# Designing a nanobody against a cyanobacterial mitomycin resistance protein

The target is a mitomycin resistance protein from Cyanophyceae, possibly just one domain of it. The binding site is mostly helical, includes a loop, and mixes charged, polar and hydrophobic side chains. The binder is a 125-residue nanobody.

Target sequence: MQKPLNEVKKLEDLPNIGKAISADLRSIGIDSPNQLKLREPLDIFNELASVMWHRHDPCLLDSLISAKRFLNGEAAQPWWHYTDERRILLKSYAKEKRNIEI

Starting nanobody: QVQLVESGGGSVQAGGSLRLSCAASGQISDFFKVGWFRQAPGKEREGVAALDILLGKTYYADSVKGRFTVSLDNAKNTVYLQMNSLKPEDTALYYCAAQDLDEDPRSPEDGMSYWGQGTQVTVSA

Folding the sequences together gives this model.
Amino acid sequence: MQKPLNEVKKLEDLPNIGKAISADLRSIGIDSPNQLKLREPLDIFNELASVMWHRHDPCLLDSLISAKRFLNGEAAQPWWHYTDERRILLKSYAKEKRNIEI
Amino acid sequence: QVQLVESGGGSVQAGGSLRLSCAASGQISDFFKVGWFRQAPGKEREGVAALDILLGKTYYADSVKGRFTVSLDNAKNTVYLQMNSLKPEDTALYYCAAQDLDEDPRSPEDGMSYWGQGTQVTVSA
Repeated sequence: MQKPLNEVKKLEDLPNIGKAISADLRSIGIDSPNQLKLREPLDIFNELASVMWHRHDPCLLDSLISAKRFLNGEAAQPWWHYTDERRILLKSYAKEKRNIEI
Repeated sequence: QVQLVESGGGSVQAGGSLRLSCAASGQISDFFKVGWFRQAPGKEREGVAALDILLGKTYYADSVKGRFTVSLDNAKNTVYLQMNSLKPEDTALYYCAAQDLDEDPRSPEDGMSYWGQGTQVTVSA
């Protein structure tokens, strides 16, 4: 099951963060849970686009939100628990991008 | 319901160029990603090029890098695939596909929410 927060040592110990996502995170310089905790999920999500190509999917952001909230002391939840938060976040970001580019 | 319609396919000699178009019934700017896929007879469908609408980044399969360019015309609500220096191995049925910003994570293969019917590209030696 999910390791308690005080036993988390590596990226793969985080909820909803498996071997593949951990490798992608390391390829952009995020090697540890502490490094992930210091970053905003949306910023990580955007940077991962360059390494994930066709695997880059909106639900990745659900998983990143989940991991950060767990690192901040919240209970581990399945990634789909954060889908509504992700939708709001991406819609807001897309609106901001459209306003800048137009 | 979003509909995607490809056009611009046809026959061309090796070394030639074609431009494919993908017109959407909804606003393309509301998508997360729009991509081009192709399927040659007897082969699995493969990704060719993609445009991350949100980030403005483009992606290309190694086999087409430097020869194909994906672009977006927001005013015409159309995504293009400019194909230059075409080779016989580029012969395939080309599909436009899009992933919704608001879509549930449960998507078919390749993560796409909507698919076009395809346009045939044939490159003769």

All structures and binding effects here are predictions from modelled interfaces, not measurements. Residues are numbered sequentially along each chain, without an antibody numbering scheme. Each mutant is built on and compared with the working design, the best one so far. Replacements are always in the nanobody.

## 1. D52E+Q99D+D102A

This mutant is predicted to bind worse than the starting design, which remains the working design. In the nanobody's CDR3, Q99 hydrogen-bonds to target D57 and rests on P58, while D102 forms salt bridges with target R87 and K91. D52 in CDR2 only grazes the target.

The mutant has no reliable modelled pose, so its contacts are unknown. Plausibly, aspartate at 99 is repelled by target D57, and alanine at 102 leaves the basic pair without a partner.

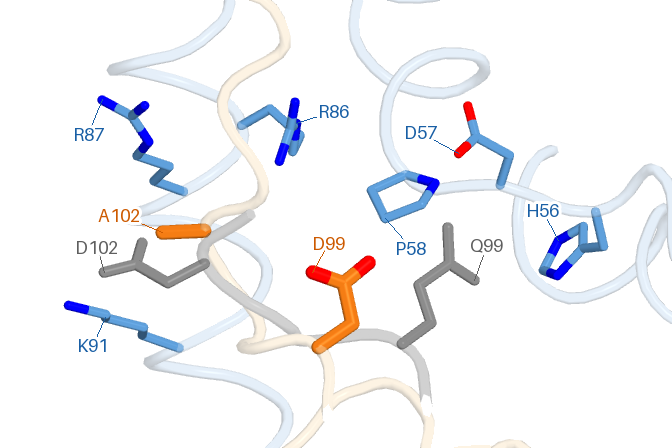
D102A and Q99D with target D57, P58, R87 and K91, with old side chains in gray, new ones in orange and target residues in blue. These views use one predicted model apiece and draw its polar contacts as dashes; a bond that most other predictions lack is treated as absent in the text.

## 2. D102G+D104S

The model rates this mutant less likely to bind, and it is dropped. Both replacements remove a CDR3 carboxylate near target R87, and no trustworthy pose emerges. Since D104 only brushes that arginine, losing the salt bridges of D102 is the likelier cause. Glycine may also loosen the loop.

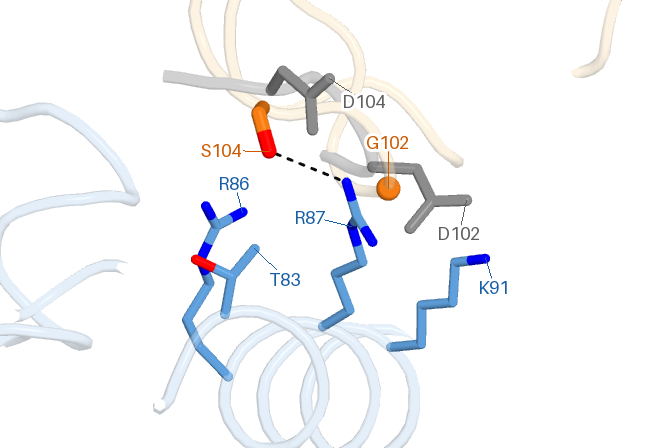
D102G and D104S beside target R86, R87 and K91.

## 3. K33W+D52Y+I53L+L101I

This mutant is predicted to bind better and becomes the working design. In CDR1, K33 hydrogen-bonds to the backbone of target W53 and H56. Tryptophan instead packs against target A49, W53 and H56, and hydrogen-bonds to H56. In CDR2, tyrosine replaces the marginal D52, covering target N46, A49 and H56 and hydrogen-bonding to N46. Both rings offer a broad face plus a polar group, which seems to suit this partly aromatic patch.

I101 keeps leucine's contact with target L90 and adds a backbone hydrogen bond to R86. Position 53 makes no lasting contact with either side chain. Elsewhere, nanobody S29 gains packing against target R98, and nanobody Y59 loses its hydrogen bond to target A49. The credit belongs to the set as a whole.

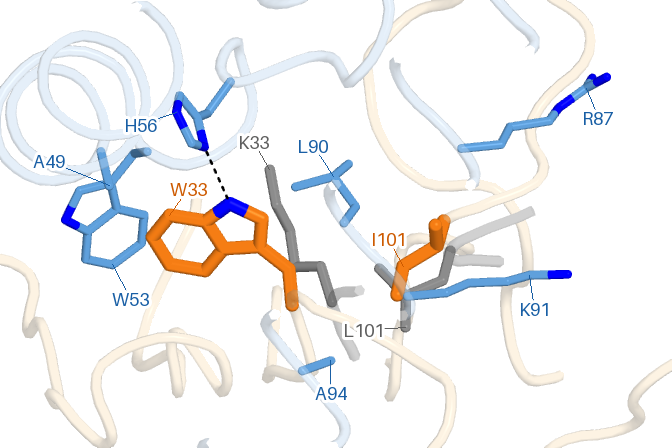
K33W and L101I with target A49, W53, H56 and L90.

## 4. L55F+D102L

This pair is predicted to be very harmful and is not kept. L55 in CDR2 lies against target N46, where phenylalanine may be too bulky. Leucine at 102 cannot maintain the salt bridge to target K91. The model cannot place the mutant with confidence, so either could be responsible.

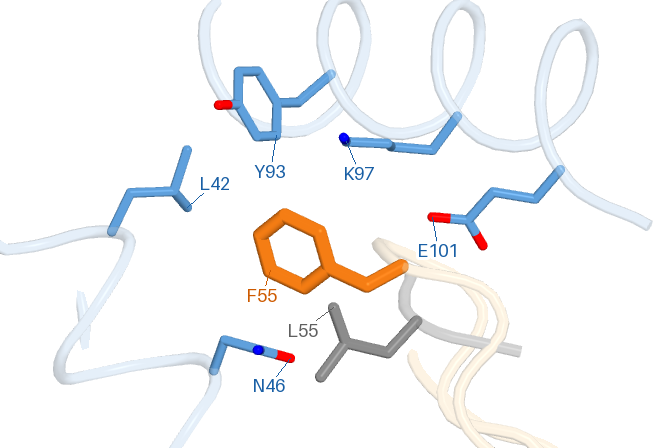
L55F near target L42, N46 and Y93.

## 5. S29K+L54R+R106S

Predicted binding is much worse, so the working design stays. S29 in CDR1 packs against target R98 and hydrogen-bonds to it through the backbone, and L54 in CDR2 sits on target Y93 and A94. R106 has no steady contact at this stage. The mutant lacks a dependable pose, but putting lysine next to an arginine and a charge on a hydrophobic patch could both be costly.

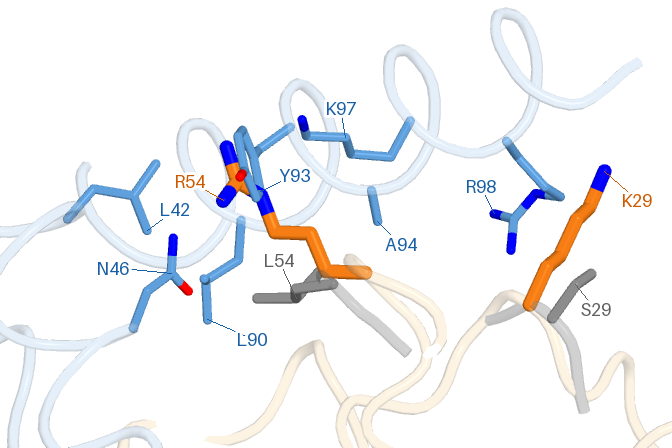
L54R and S29K, overlaid on the earlier design's pose, with target Y93, A94 and R98.

## 6. Y52N+P105D+D110V

By the model, this mutant is far less likely to bind, and it is set aside. Its pose is uncertain. Asparagine can hydrogen-bond but lacks the ring that Y52 lays across target N46, A49 and H56. In CDR3, P105 and D110 only skim target C59 and H54 respectively, though replacing them could still disturb the loop.

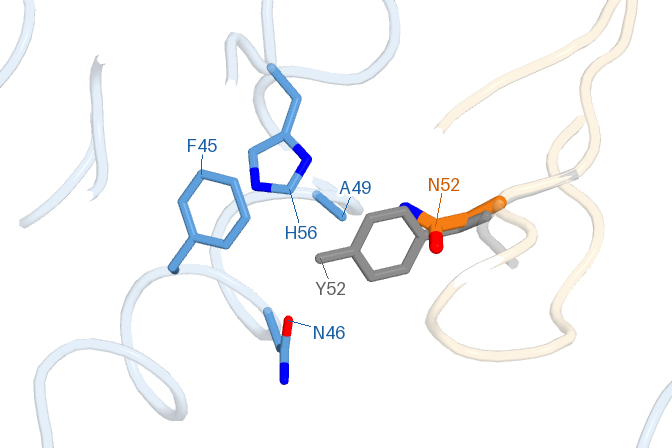
Y52N with target F45, N46, A49 and H56.

## 7. E103S+P105I+E109P

These CDR3 replacements are predicted to be helpful together and are carried forward. E103 hardly reaches target P58, whereas the smaller serine packs against it and makes a backbone hydrogen bond to target R86. I105, like the proline, stays in light contact with target C59, and it also brushes D57. Position 109 remains without a steady contact.

Nanobody R106 now packs on target W79. The gain may come from a loop that seats more closely, rather than from any one side chain.

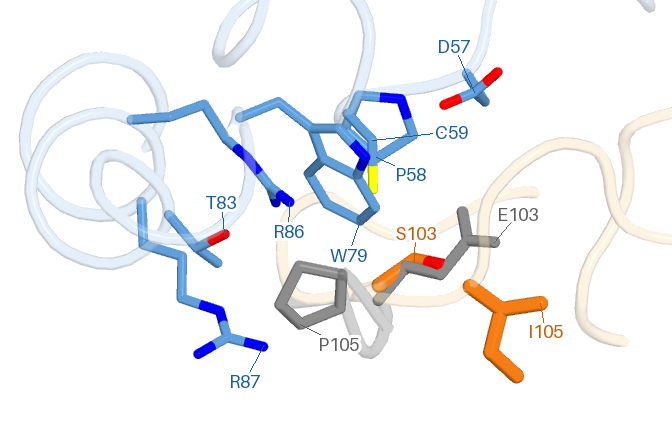
E103S and P105I with target D57, P58, C59, W79 and R86.

## 8. I105D+S107A

This mutant is predicted to bind much worse and is discarded. I105 and S107 both touch target D57 only lightly, and the mutant gives no reliable pose, so the contacts explain little. A carboxylate near target D57 may be repelled, which would also fit the mutant carrying P105D.

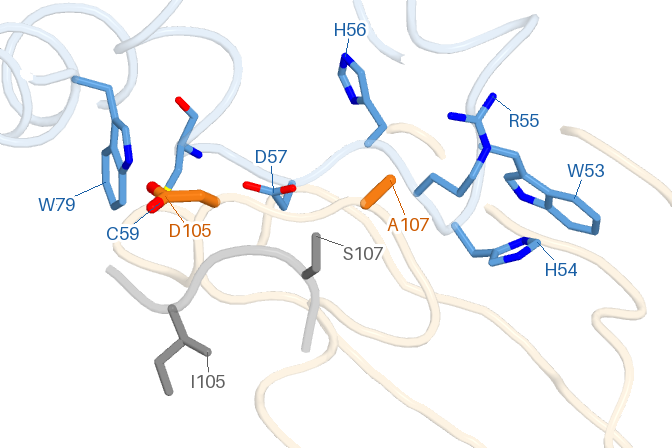
S107A and I105D, overlaid on the earlier design's pose, with target D57, C59 and W79.

## 9. F32L+D104T

The model makes this mutant much more likely to bind, and it becomes the working design. F32 in CDR1 packs against target F45, H56, D57 and P58. The smaller leucine keeps just the hydrophobic partners, F45 and P58. D104, which by now forms a salt bridge with target R87, gives way to a threonine that packs on target T83.

Nanobody D102 gains packing against target R87 and K91. Perhaps the smaller or neutral side chains let the loops settle more snugly, though the two effects cannot be separated.

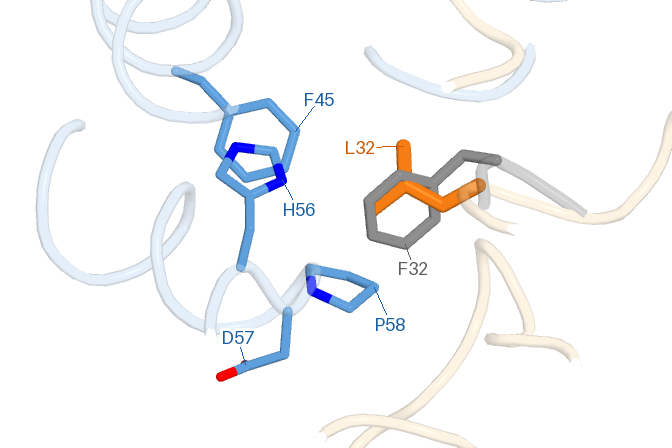
F32L with target F45, H56, D57 and P58.

## 10. W33F+Y52R+L54E+R106N

This set is predicted to be strongly harmful and is not adopted. No pose is convincing, and every replaced residue has a role. Phenylalanine lacks the ring NH available to W33 for hydrogen bonding at target H56. Arginine displaces the Y52 ring, and glutamate brings charge to target Y93 and A94. Asparagine is probably too short to stand in for R106, which now packs on target C59 and W79 and hydrogen-bonds to S63.

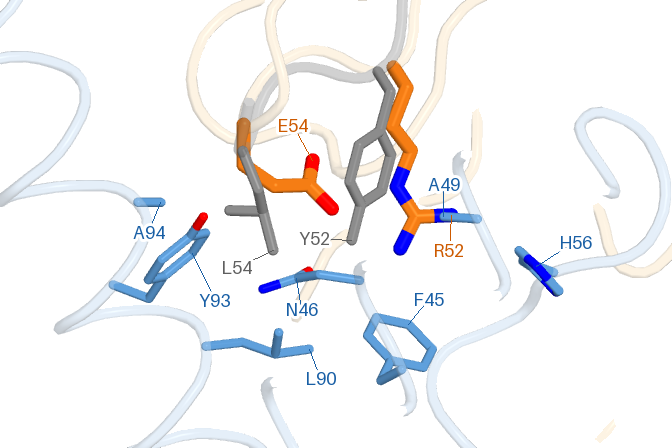
Y52R and L54E with target N46, A49, H56, Y93 and A94.

## 11. L54S+G111S

This mutant is predicted to bind worse, leaving the working design unchanged. Serine at 54 hydrogen-bonds to target N46 and still touches Y93, but gives up leucine's packing on A94. In CDR3, S111 loses glycine's faint contact with target H54, and D102 stops packing on target K91. The new hydrogen bond apparently does not repay the lost packing.

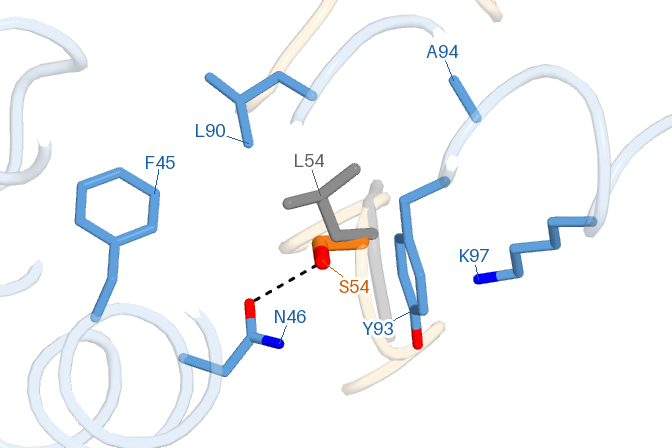
L54S with target N46, Y93 and A94.

## 12. W33Q+Y52F+L55R+R106L

Binding is predicted to be far worse, and the mutant is dropped. Glutamine removes the W33 ring from target A49, W53 and H56. Phenylalanine at 52 lacks a hydroxyl to offer target N46, and arginine at 55 puts a long, charged chain beside that same residue. Leucine at 106 has no side-chain donor for target S63. With the pose unresolved, these remain possible causes only.

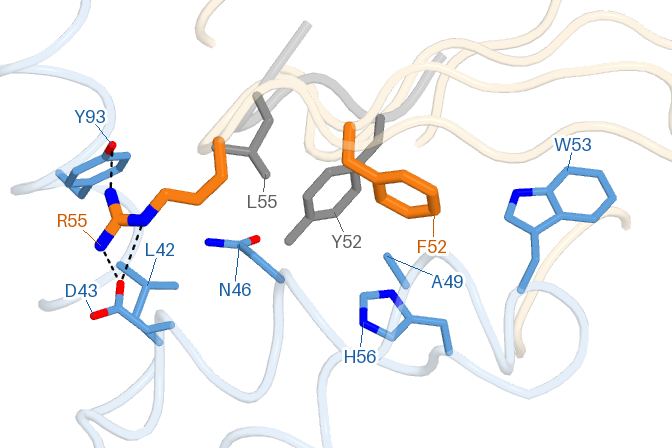
Y52F and L55R with target N46, A49, H56 and Y93.

## 13. Y59F+T104S+S107N

These replacements are predicted to be harmless but bring no clear gain, so they are not kept. F59 in CDR2 packs on target S50 and W53 just as tyrosine does, suggesting that the hydroxyl is dispensable. S104 loses threonine's packing on target T83, and D102 loses its salt bridge to target R87 and its packing on K91. New hydrogen bonds may compensate: N107 makes a backbone bond to target D57, and nanobody G111 pairs backbone to backbone with target H54.

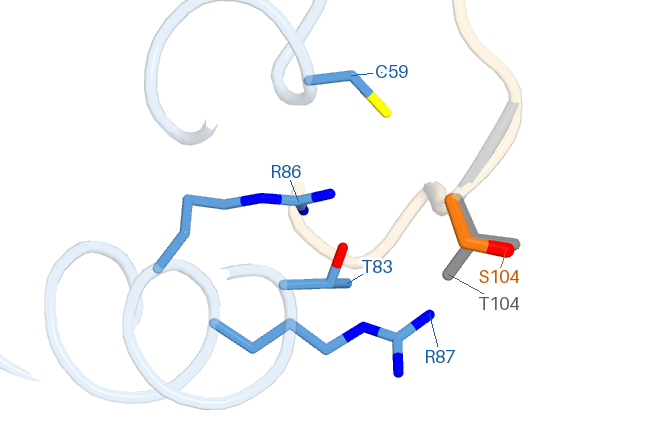
T104S with target C59, T83, R86 and R87.

## 14. Y52D+T104I+G111W

This mutant is much less likely to bind, by the model, and is discarded. Returning to aspartate at 52 removes the hydrogen bond to target N46 and leaves only glancing contact with A49 and H56. I104 does not reproduce threonine's packing on target T83. Nanobody S29 and D102 lose their packing on target R98 and K91 respectively.

W111 does pack on target D57, and nanobody R106 gains a salt bridge to it, but these appear to count for less than the losses.

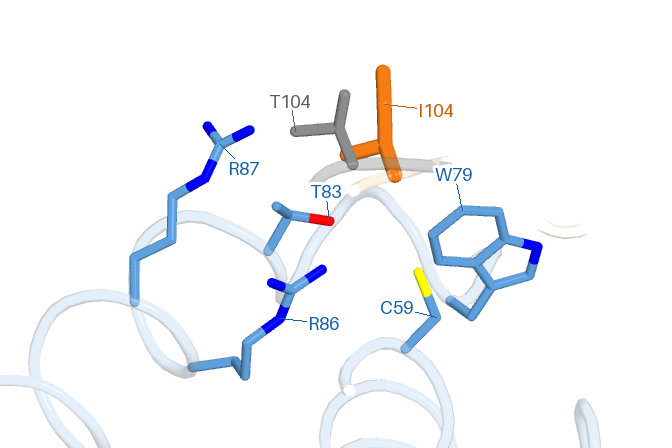
T104I with target C59, W79, T83, R86 and R87.

## 15. Y52T+L55H+Y59V+I101L

The prediction is for much worse binding, so the working design stands. T52 makes none of tyrosine's contacts. L101 retains the backbone hydrogen bond to target R86 but no longer packs on L90, and nanobody S29 and D102 also lose packing. H55 keeps leucine's contact with target N46 and adds a hydrogen bond, while V59 still meets target S50 and W53. Positions 52 and 101 therefore look like the main suspects.

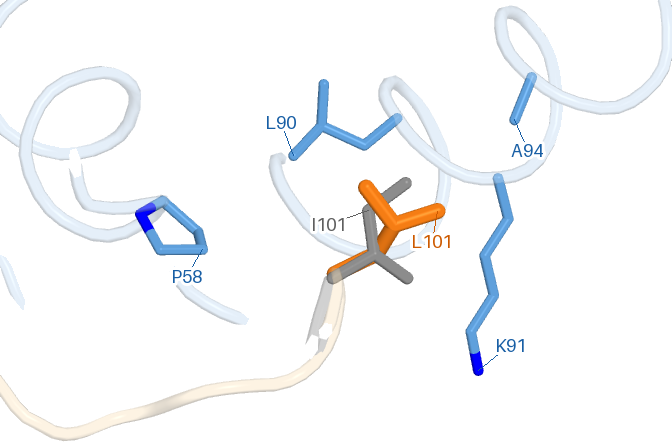
I101L with target P58, L90, K91 and A94.

## 16. W33G+S103D+T104S+I105T

Together these are predicted to be very harmful, and none is carried forward. Glycine at 33 loses all of tryptophan's contacts with target A49, W53 and H56, probably the largest cost. D103 keeps the backbone hydrogen bond to target R86 but no longer packs on P58. S104 loses packing on target T83, and T105, like isoleucine, only grazes target C59.

Nanobody Q99 gains a hydrogen bond to the backbone of target H56, while S29 and D102 again lose packing.

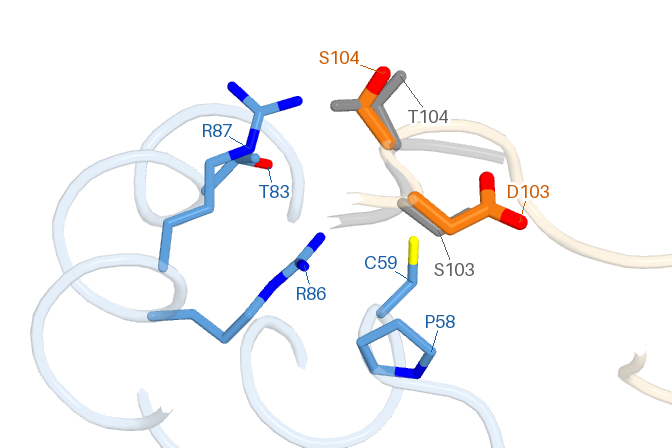
T104S and S103D with target P58, T83, R86 and R87.

## 17. A50V+L54F+Y59K+Q99W

This mutant is predicted to bind far worse and is not kept. Local contacts do not readily explain it. V50 still packs on target W53, and F54 on target Y93 and A94. K59 stays against target W53 and trades packing on S50 for a hydrogen bond to its backbone. W99 keeps glutamine's contact with target P58, adds D57, and hydrogen-bonds to the backbone of H54.

Elsewhere, nanobody D30 gains a salt bridge to target R98, but S29 loses packing there. Y52 loses packing on target N46, and R106 its hydrogen bond to target S63. The added bulk may shift the whole nanobody.

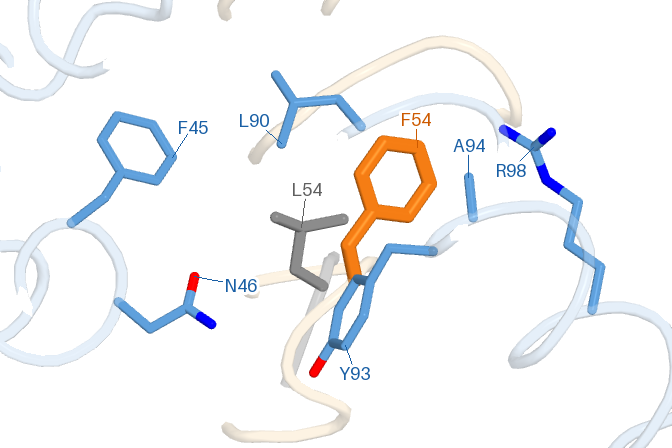
L54F with target F45, N46, Y93 and A94.

## The final design

The best design is mutant 9, which also carries the replacements of mutants 3 and 7. It is predicted to bind far better than the start, with a confidently modelled interface.

Final nanobody: QVQLVESGGGSVQAGGSLRLSCAASGQISDFLWVGWFRQAPGKEREGVAALYLLLGKTYYADSVKGRFTVSLDNAKNTVYLQMNSLKPEDTALYYCAAQDIDSTIRSPPDGMSYWGQGTQVTVSA

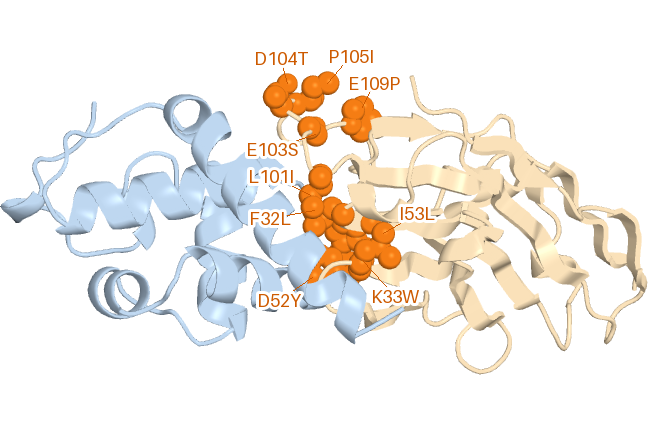
The final complex, with the target in pale blue, the nanobody in pale orange and side chains that differ from the start as orange spheres.

## What this target wants from a binder

The predictions favor aromatic side chains that can also hydrogen-bond at the patch formed by target N46, A49, W53 and H56. Nanobody W33 and Y52 fill this role, and every mutant that replaces either is predicted to bind far worse, though always alongside other replacements.

Around them, the model favors medium-sized aliphatic residues: L32 on target F45 and P58, L54 on target Y93 and A94, L55 on target N46, and I101 on target L90. Position 59 accepts tyrosine or phenylalanine against target S50 and W53.

In CDR3, the predictions favor an aspartate at 102 facing target R87 and K91, followed by the small, neutral S103 and T104. R106 reaches target C59, S63 and W79, and S29 in CDR1 meets target R98.

They argue against acidic residues near target D57 at nanobody positions 99 and 105, against charge at 54, and against lysine at 29. Extra bulk or a new hydrogen bond is generally not predicted to pay off when it costs established packing.